The target is the cell division protein FtsZ from Alphaproteobacteria, possibly just one domain of it.

Target sequence: MPINLTLPQTTQELRPKITVVGVGGAGCNAVNNMINANLEGVDFLVVNTDGQSLSHSLAPRKIQLGSQVTQGLGAGSKPEMGKLAAEESMDEVLSELNDCNMVFITAGMGGGTGTGAAPIIAQAAKRGILTVGVVTKPFSFEGQRRMTQAEDGISALQAYVDTLIVIPNQNLFRLANERTTFADAFSMADAVLHQGVCGVTDLMIKPGIII

Starting binder: SKEEAEFIDEVLQFYIKLVELLMKWVRRRYAEVRSRSDSERDREALKRMEKALLERADRKKREYERMLRENRERNQ

Backbone model:
């Protein structure tokens, strides 16, 4: 029924250009999961302070944040280091977002890179890019210090995104049953991210399909 | 559980907000396209996208309201 082939050139010009940005280890893993789930119609970018972790990403575009300030060894669970790393690499990140209309920023909050860098990237993207955050809180077993850092980072991120969803990691309760057809390893954050992005891409690639 | 129900509602609100953002984007694109002399096909495509967004928002709302009702019944 819905066929993009009836609108060749003009359909491409109307399509919002969407980038999914994975920030830090958890964000990079989420991007890998989206790629493995064959999410289409978007560009993928991963950013991390840990160069070794970054090399394992499936994303075609990768940026090592703050190579000078962290010396490639990650943020050491310190959000201030993640923030400084993002500020160091800001121009490079923005150049990868140059043509996009909408960005999904996904990160695990509580560590250094995701907590510190995600708000900085969101702040930079606010220059006319619709900015959506899909982030997780740490598990309760990871400790109260990590949870406090996560909440502080979420507050900072909230100021710069157009909308944000925060996914609790303390248990594995399920969203809608319709989402259970994707891999069992999909987290709730991955499911929400996938469905949010598919909601946009289905409308642009296949006008008239309602999921 | 109460925690599950609260999260389901948060997901619904997130999707509704996402639809609102996309609606604003489509309306801006319509205004940009409207100024071009060869743009009728693009305007119709944007109108279809707007209609589809509204229908999707309604469908998602009904889906999540059903899930909240089912959760509430399990927690009685």
């Amino acid at each position: 029924m819905p066929i993009n082939l009836t609108l060749p050139q003009t359909t491409q010009e109307l399509r919002p250009k969407i980038t999914v940005v994975g920030v830090g280890g958890a964000g990079c893993n989420a991007v890998n999961n989206m790629i493995n789930a064959n999410l289409e119609g978007v560009d993928f970018l991963v950013v991390n302070t840990d160069g070794q972790s970054l090399s394992h990403s499936l994303a075609p575009r990768k940026i090592q944040l703050g190579s000078q300030v962290t010396q490639g060894l990650g943020a050491g669970s310190k959000p201030e280091m993640g923030k400084l790393a993002a500020e160091e690499s800001m121009d490079e990140v923005l150049s990868e977002l140059n043509d996009c209309n909408m960005v999904f920023i996904t990160a695990g909050m509580g560590g250094g890179t995701g907590t510190g860098a995600a708000p900085i990237i969101a702040q930079a993207a606010k220059r006319g890019i619709l900015t959506v955050g899909v982030v997780t809180k740490p598990f309760s077993f990871e400790g109260q210090r990590r949870m406090t850092q996560a909440e502080d980072g979420i507050s900072a991120l909230q100021a710069y995104v157009d909308t944000l969803i925060v996914i609790p990691n303390q248990n594995l309760f399920r969203l809608a049953n319709e989402r259970t057809t994707f891999a069992d390893a999909f987290s709730m954050a991955d499911a929400v991210l996938h469905q949010g992005v598919c909601g946009v891409t289905d409308l642009m690639i296949k006008p008239g399909i309602i999921i | 559980s109460k925690e599950e129900a609260e999260f389901i509602d948060e997901v619904l609100q997130f999707y509704i907000k996402l639809v609102e953002l996309l609606m604003k984007w489509v309306r801006r694109r319509y205004a940009e396209v409207r100024s071009r002399s060869d743009s009728e096909r693009d305007r119709e495509a944007l109108k279809r996208m707007e209609k589809a967004l509204l229908e999707r928002a309604d469908r998602k709302k009904r889906e999540y309201e059903r899930m909240l009702r089912e959760n509430r019944e399990r927690n009685q």

All structures and binding effects here are computed, not measured.

## Round 1: Val11 and Ala45

For p.Val11Asp + p.Ala45Val, the call is that predicted binding drops sharply. In the starting binder, Val11 on the first helix rests against target Ile165, while Ala45 on the second grazes target Leu14. The variant has no reliable modelled placement. Burying a charge beside isoleucine is a plausible cause, though the edits are not separated. Both are discarded.

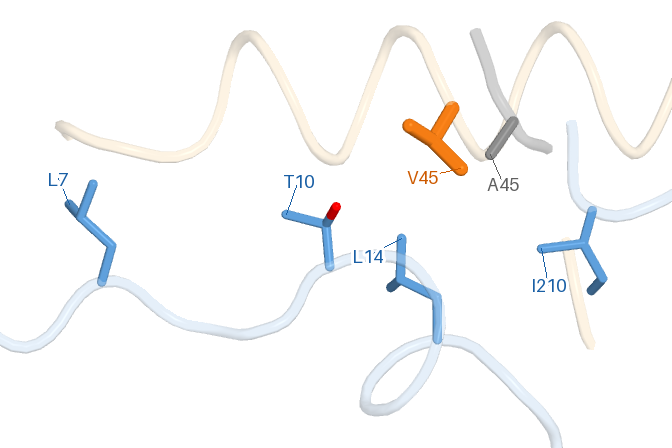
The p.Ala45Val site near target Leu7, Thr10 and Leu14, with the old side chain gray, the new one orange and target residues blue. Dashes in these pictures mark polar contacts in a single prediction; only those that persist from model to model count as bonds in the text.

## Round 2: Arg41

Under p.Arg41Leu, predicted binding is essentially unaffected. Neither side chain keeps a steady hold on the target from this spot on the second helix, which may explain why losing the charge matters little. Arg41 stays.

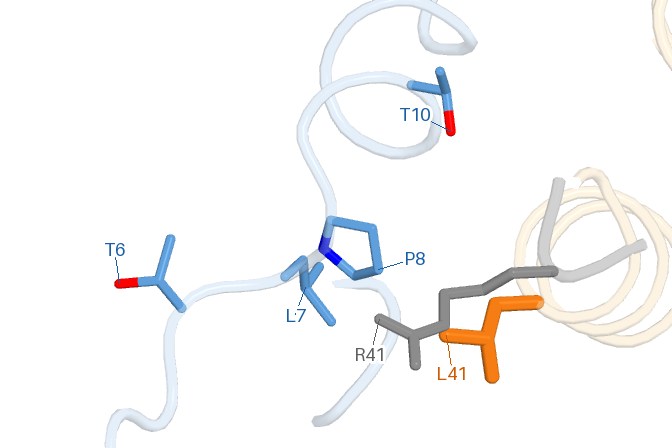
The p.Arg41Leu site with target Thr6, Leu7, Pro8 and Thr10.

## Round 3: Phe14 and Ala45

As for p.Phe14Met + p.Ala45Glu, the binder is predicted to bind better. Its Phe14 lay across target Val132, Thr163, Leu164, Ile165 and Val192. Methionine keeps only Ile165, and Glu45 makes no lasting contact.

The binder also shifts: its Phe7 and Val11 reach target Val192 and its Leu22 reaches target Leu203, while its Leu21 and Trp25 give up some packing. The new seating may account for the gain, but neither edit can claim it alone. This becomes the working design.

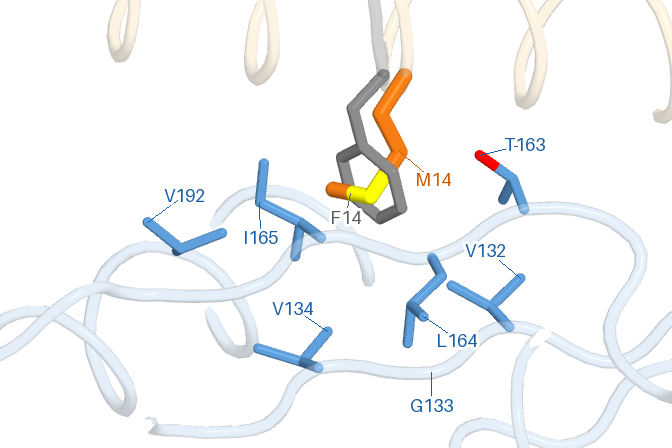
The p.Phe14Met site with target Val132, Thr163, Leu164, Ile165 and Val192.

## Round 4: Trp25

The binder is changed by p.Trp25Leu, and a severe impairment of binding is predicted. On the first helix, tryptophan spans the target's Leu14, Arg15, Pro16 and Asn101. Leucine retains Pro16 and Asn101 and adds Leu130, but loses Leu14 and Arg15. It seems too small to replace the broad indole ring, and Trp25 remains.

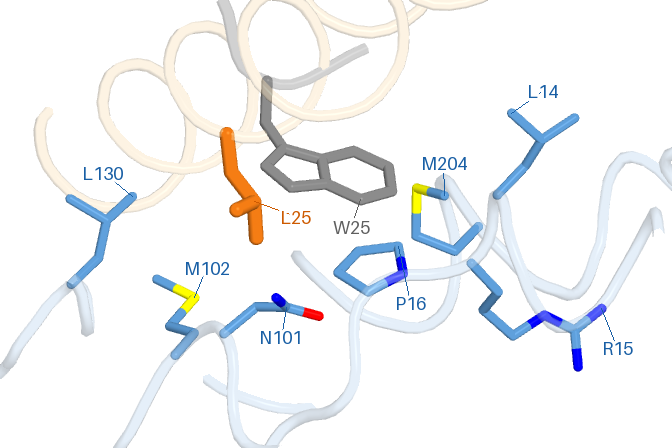
The p.Trp25Leu site with target Leu14, Arg15, Pro16, Asn101 and Leu130.

## Round 5: Phe7

Following p.Phe7Leu, the modelled complex is about equally stable. Early in the first helix, phenylalanine covers target Ile167, Pro168, Met188 and Val192, whereas leucine touches only Ile167. The contacts do not explain why this costs so little. The working design keeps Phe7.

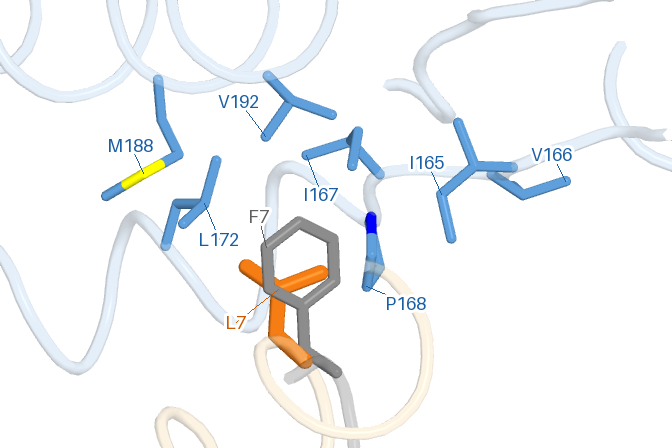
The p.Phe7Leu site with target Ile167, Pro168, Met188 and Val192.

## Round 6: Glu4

With p.Glu4Asp, predicted binding is flat. Both acids lean on target Leu175, and aspartate adds a salt bridge to target Arg174. Near the binder's tip, water may compete enough to cancel its benefit. The edit is not kept.

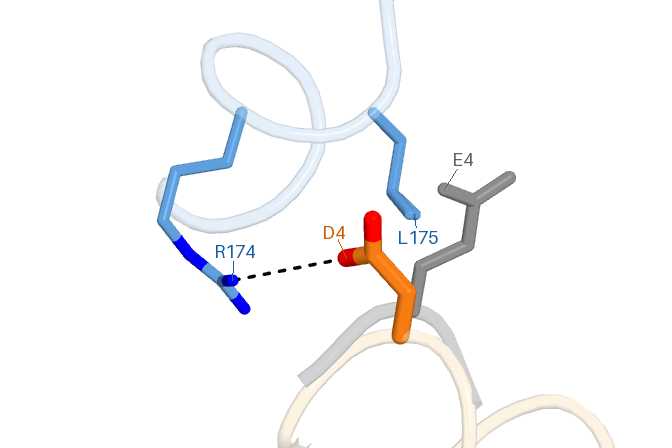
The p.Glu4Asp site with target Arg174 and Leu175.

## Round 7: Trp25 and Arg29

Under p.Trp25Glu + p.Arg29Lys, computed binding is much worse. Of the tryptophan's target partners, glutamate retains only Pro16. One turn along, binder Arg29 had a salt bridge and a backbone hydrogen bond with target Glu13; lysine loses both and rests on target Leu14. Either loss could matter, though the result agrees with round 4. Neither edit survives.

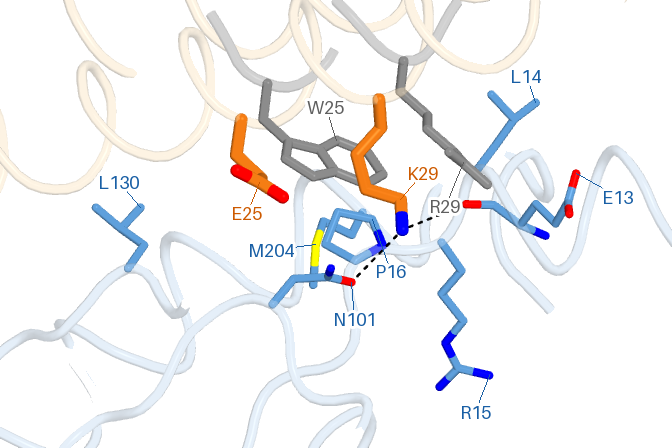
The p.Trp25Glu + p.Arg29Lys sites with target Glu13, Leu14, Arg15, Pro16 and Asn101.

## Round 8: Leu22

As for p.Leu22Tyr, the binder is expected to bind more tightly. Midway along the first helix, leucine meets target Val200, Leu203 and Met204. Tyrosine keeps these, reaches target Pro16 and hydrogen-bonds to the backbone of target Leu203. The site appears to suit a longer, largely nonpolar side chain with a polar tip.

Elsewhere, binder Tyr30 gains a hydrogen bond to the target's Leu14 backbone, and binder Leu53 moves from target Met204 to Ile205. Tyr22 joins the working design.

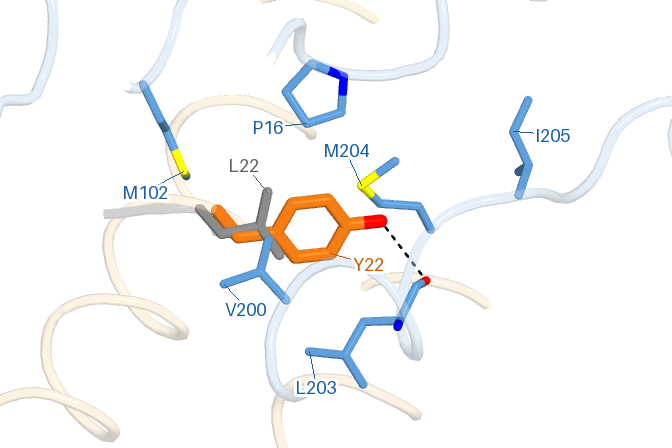
The p.Leu22Tyr site with target Pro16, Val200, Leu203 and Met204.

## Round 9: Tyr15

The binder receives p.Tyr15Phe, with no net effect predicted on binding. Removing the hydroxyl costs a hydrogen bond to the backbone of target Val192, but the ring still lies against target Gln195 and Gly196. That packing may be what counts, although binder Glu45 and Met49 also gain contacts near the target's N-terminus. Tyr15 is retained.

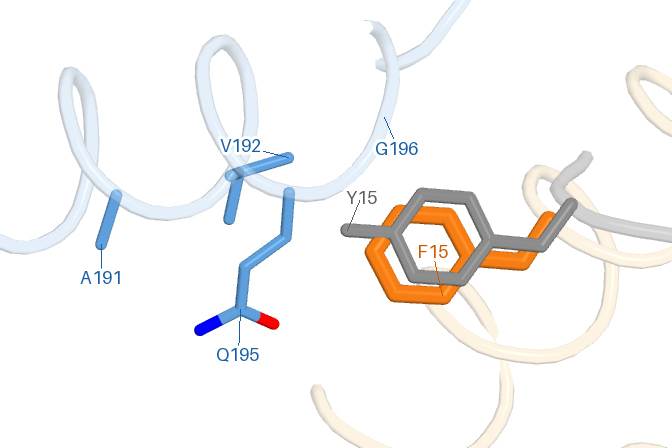
The p.Tyr15Phe site with target Val192, Gln195 and Gly196.

## Round 10: Phe7 and Trp25

Following p.Phe7Ile + p.Trp25Met, the complex is predicted to be less stable. Isoleucine holds target Pro168 and Met188 but loses Ile165, Ile167 and Val192. Methionine picks up target Met102 but, like the earlier tryptophan replacements, lets go of target Leu14 and Arg15. Binder Glu3, Tyr22 and Tyr30 lose contacts too. Earlier rounds make the missing tryptophan the likelier cause, without proving it. Both edits are dropped.

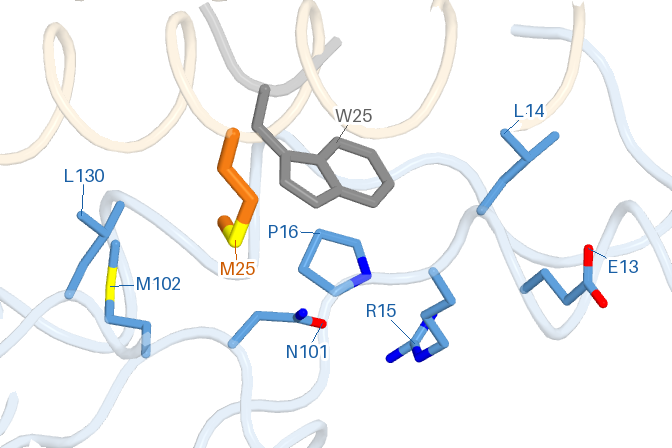
The p.Trp25Met site with target Leu14, Arg15, Pro16, Asn101 and Met102.

## Round 11: Leu21 and Arg29

For p.Leu21Phe + p.Arg29Leu, predicted binding falls steeply. In the working design, Leu21 touches target Leu130 and Arg29 lies against target Glu13. The variant cannot be placed with confidence, so any reason is tentative: phenylalanine may crowd its site, or leucine may be a poor neighbour for the acid. The working design stands.

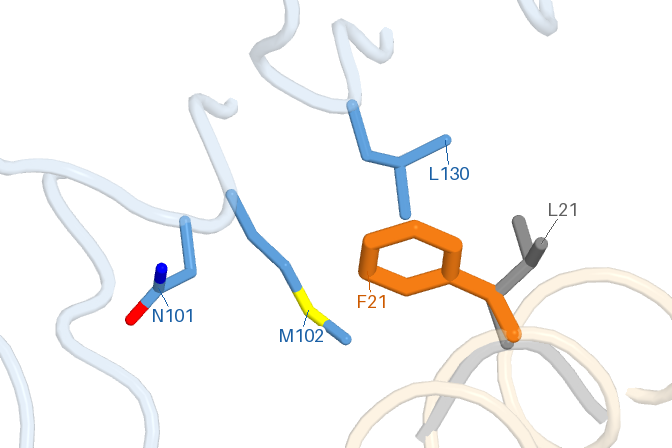
The p.Leu21Phe site, overlaid on the earlier design's pose, with target Asn101, Met102 and Leu130.

## Round 12: Met14 and Ser35

Under p.Met14Phe + p.Ser35Ala, modelled binding is better. Methionine currently touches target Thr163 and Ile165, and the restored ring extends this to Val132, Val134 and Leu164. Binder Leu21 also gains target Asp162. Position 35 has no steady target contact either way, though alanine generally favors a helix.

Fuller coverage of the target's strands may help, but the opposite swap was part of round 3's predicted gain. Context or the accompanying edits could therefore be decisive. Both edits carry forward.

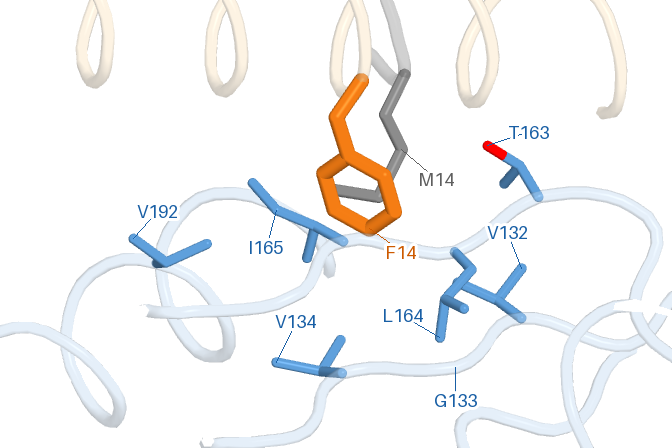
The p.Met14Phe site with target Val132, Val134, Thr163, Leu164 and Ile165.

## Round 13: Lys17 and Leu18

As for p.Lys17Ser + p.Leu18Ser, the binder is predicted to bind far more weakly. Its Lys17 rested on target Thr163, which serine only brushes. Its Leu18 sat among target Phe104, Val132, Gly196 and Val200, where serine reaches only Val200. Binder Tyr15 also loses its hydrogen bond. A small polar residue probably leaves the leucine's greasy pocket underfilled, though both edits may contribute. Neither is adopted.

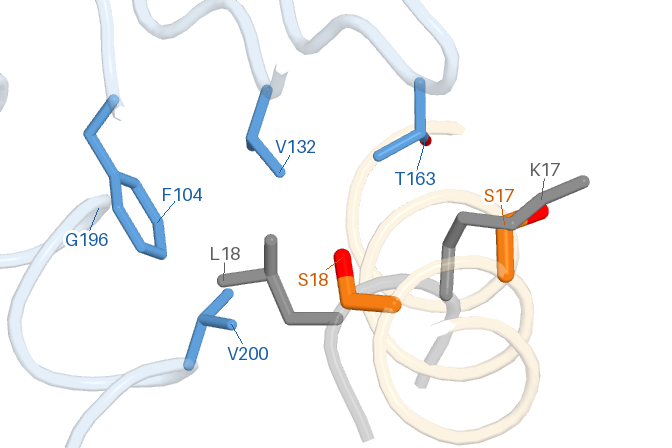
The p.Lys17Ser + p.Leu18Ser sites with target Phe104, Val132, Thr163, Gly196 and Val200.

## Round 14: Tyr64

The binder is altered by p.Tyr64Phe, and no real change in binding is expected. Tyrosine on the second helix only skims target Gly199, and phenylalanine has no persistent contact, so there seems little to lose. Tyr64 stays.

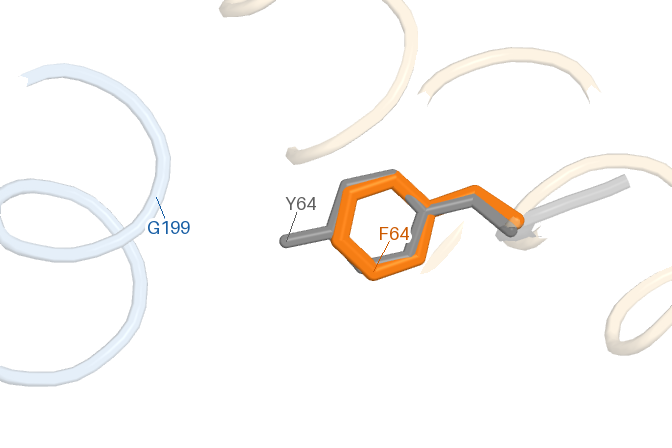
The p.Tyr64Phe site with target Gly199.

## Round 15: Tyr15

Following p.Tyr15Phe, now in the updated working design, the computed complex is about as stable as before. The ring again stays on target Gln195 and Gly196 while the hydrogen bond to target Val192 disappears, and binder Leu53 picks up target Met1. The hydroxyl again looks dispensable, but the edit is not taken up.

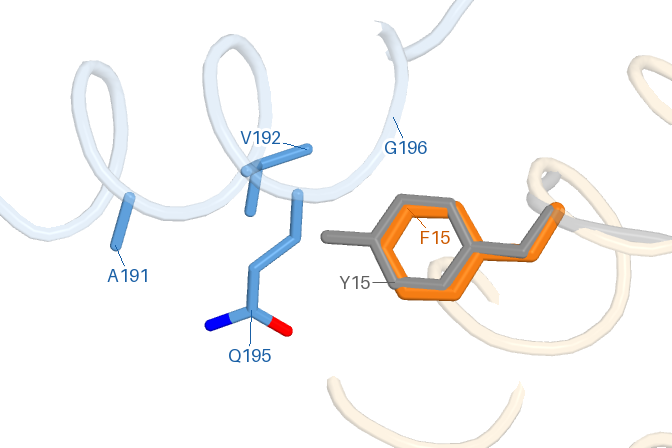
The p.Tyr15Phe site with target Val192, Gln195 and Gly196.

## Round 16: Asp42

With p.Asp42Leu, predicted binding holds level. From the second helix, aspartate touches target Leu5 and Thr6 and hydrogen-bonds to Thr6, including its backbone. Leucine keeps none of this. The contacts leave the tie unexplained, though the target's terminal loop may be too mobile to offer much grip. Asp42 remains.

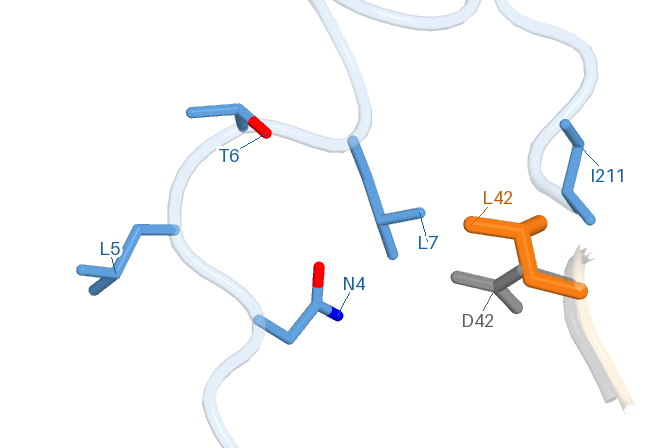
The p.Asp42Leu site with target Asn4, Leu5, Thr6 and Leu7.

## The overall best design

The best design comes from round 12 and carries p.Leu22Tyr + p.Ser35Ala + p.Ala45Glu relative to the start. It is predicted to bind far better, with a confidently modelled interface.

Final binder: SKEEAEFIDEVLQFYIKLVELYMKWVRRRYAEVRARSDSERDREELKRMEKALLERADRKKREYERMLRENRERNQ

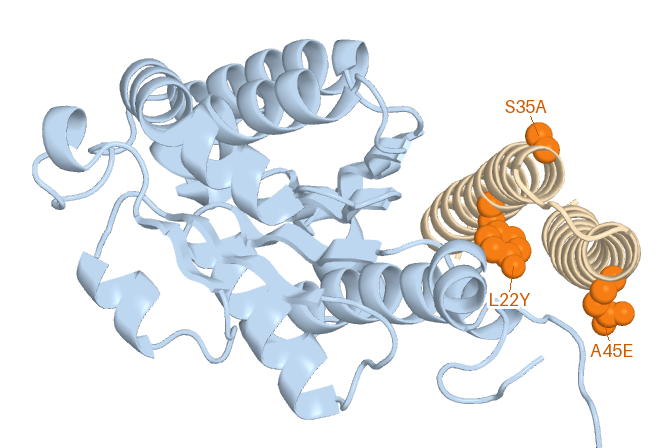
The whole final complex, with the target pale blue, the binder pale orange and side chains that differ from the start as orange spheres.

## What this target wants

The predictions favor a binder whose first helix presents large, mostly nonpolar side chains. The clearest cases are Trp25, spread over the target's Leu14 to Pro16 and Asn101, and Tyr22, which combines packing with a hydrogen bond to the target's Leu203 backbone. Paired edits suggest, less firmly, keeping Leu18 in the pocket by target Phe104 and Val200, Val11 nonpolar, Lys17 long, and Leu21 and Arg29 as they are.

Binder position 14 takes phenylalanine or methionine against the target's strands, depending on context. Position 15 accepts tyrosine or phenylalanine, and position 7 tolerates leucine. The edits tried at binder positions 4, 41, 42 and 64 barely register, even when a salt bridge is gained or hydrogen bonds are lost.

Above all, the predictions argue against shrinking Trp25, and they caution against charged or small polar residues on the binder's hydrophobic face.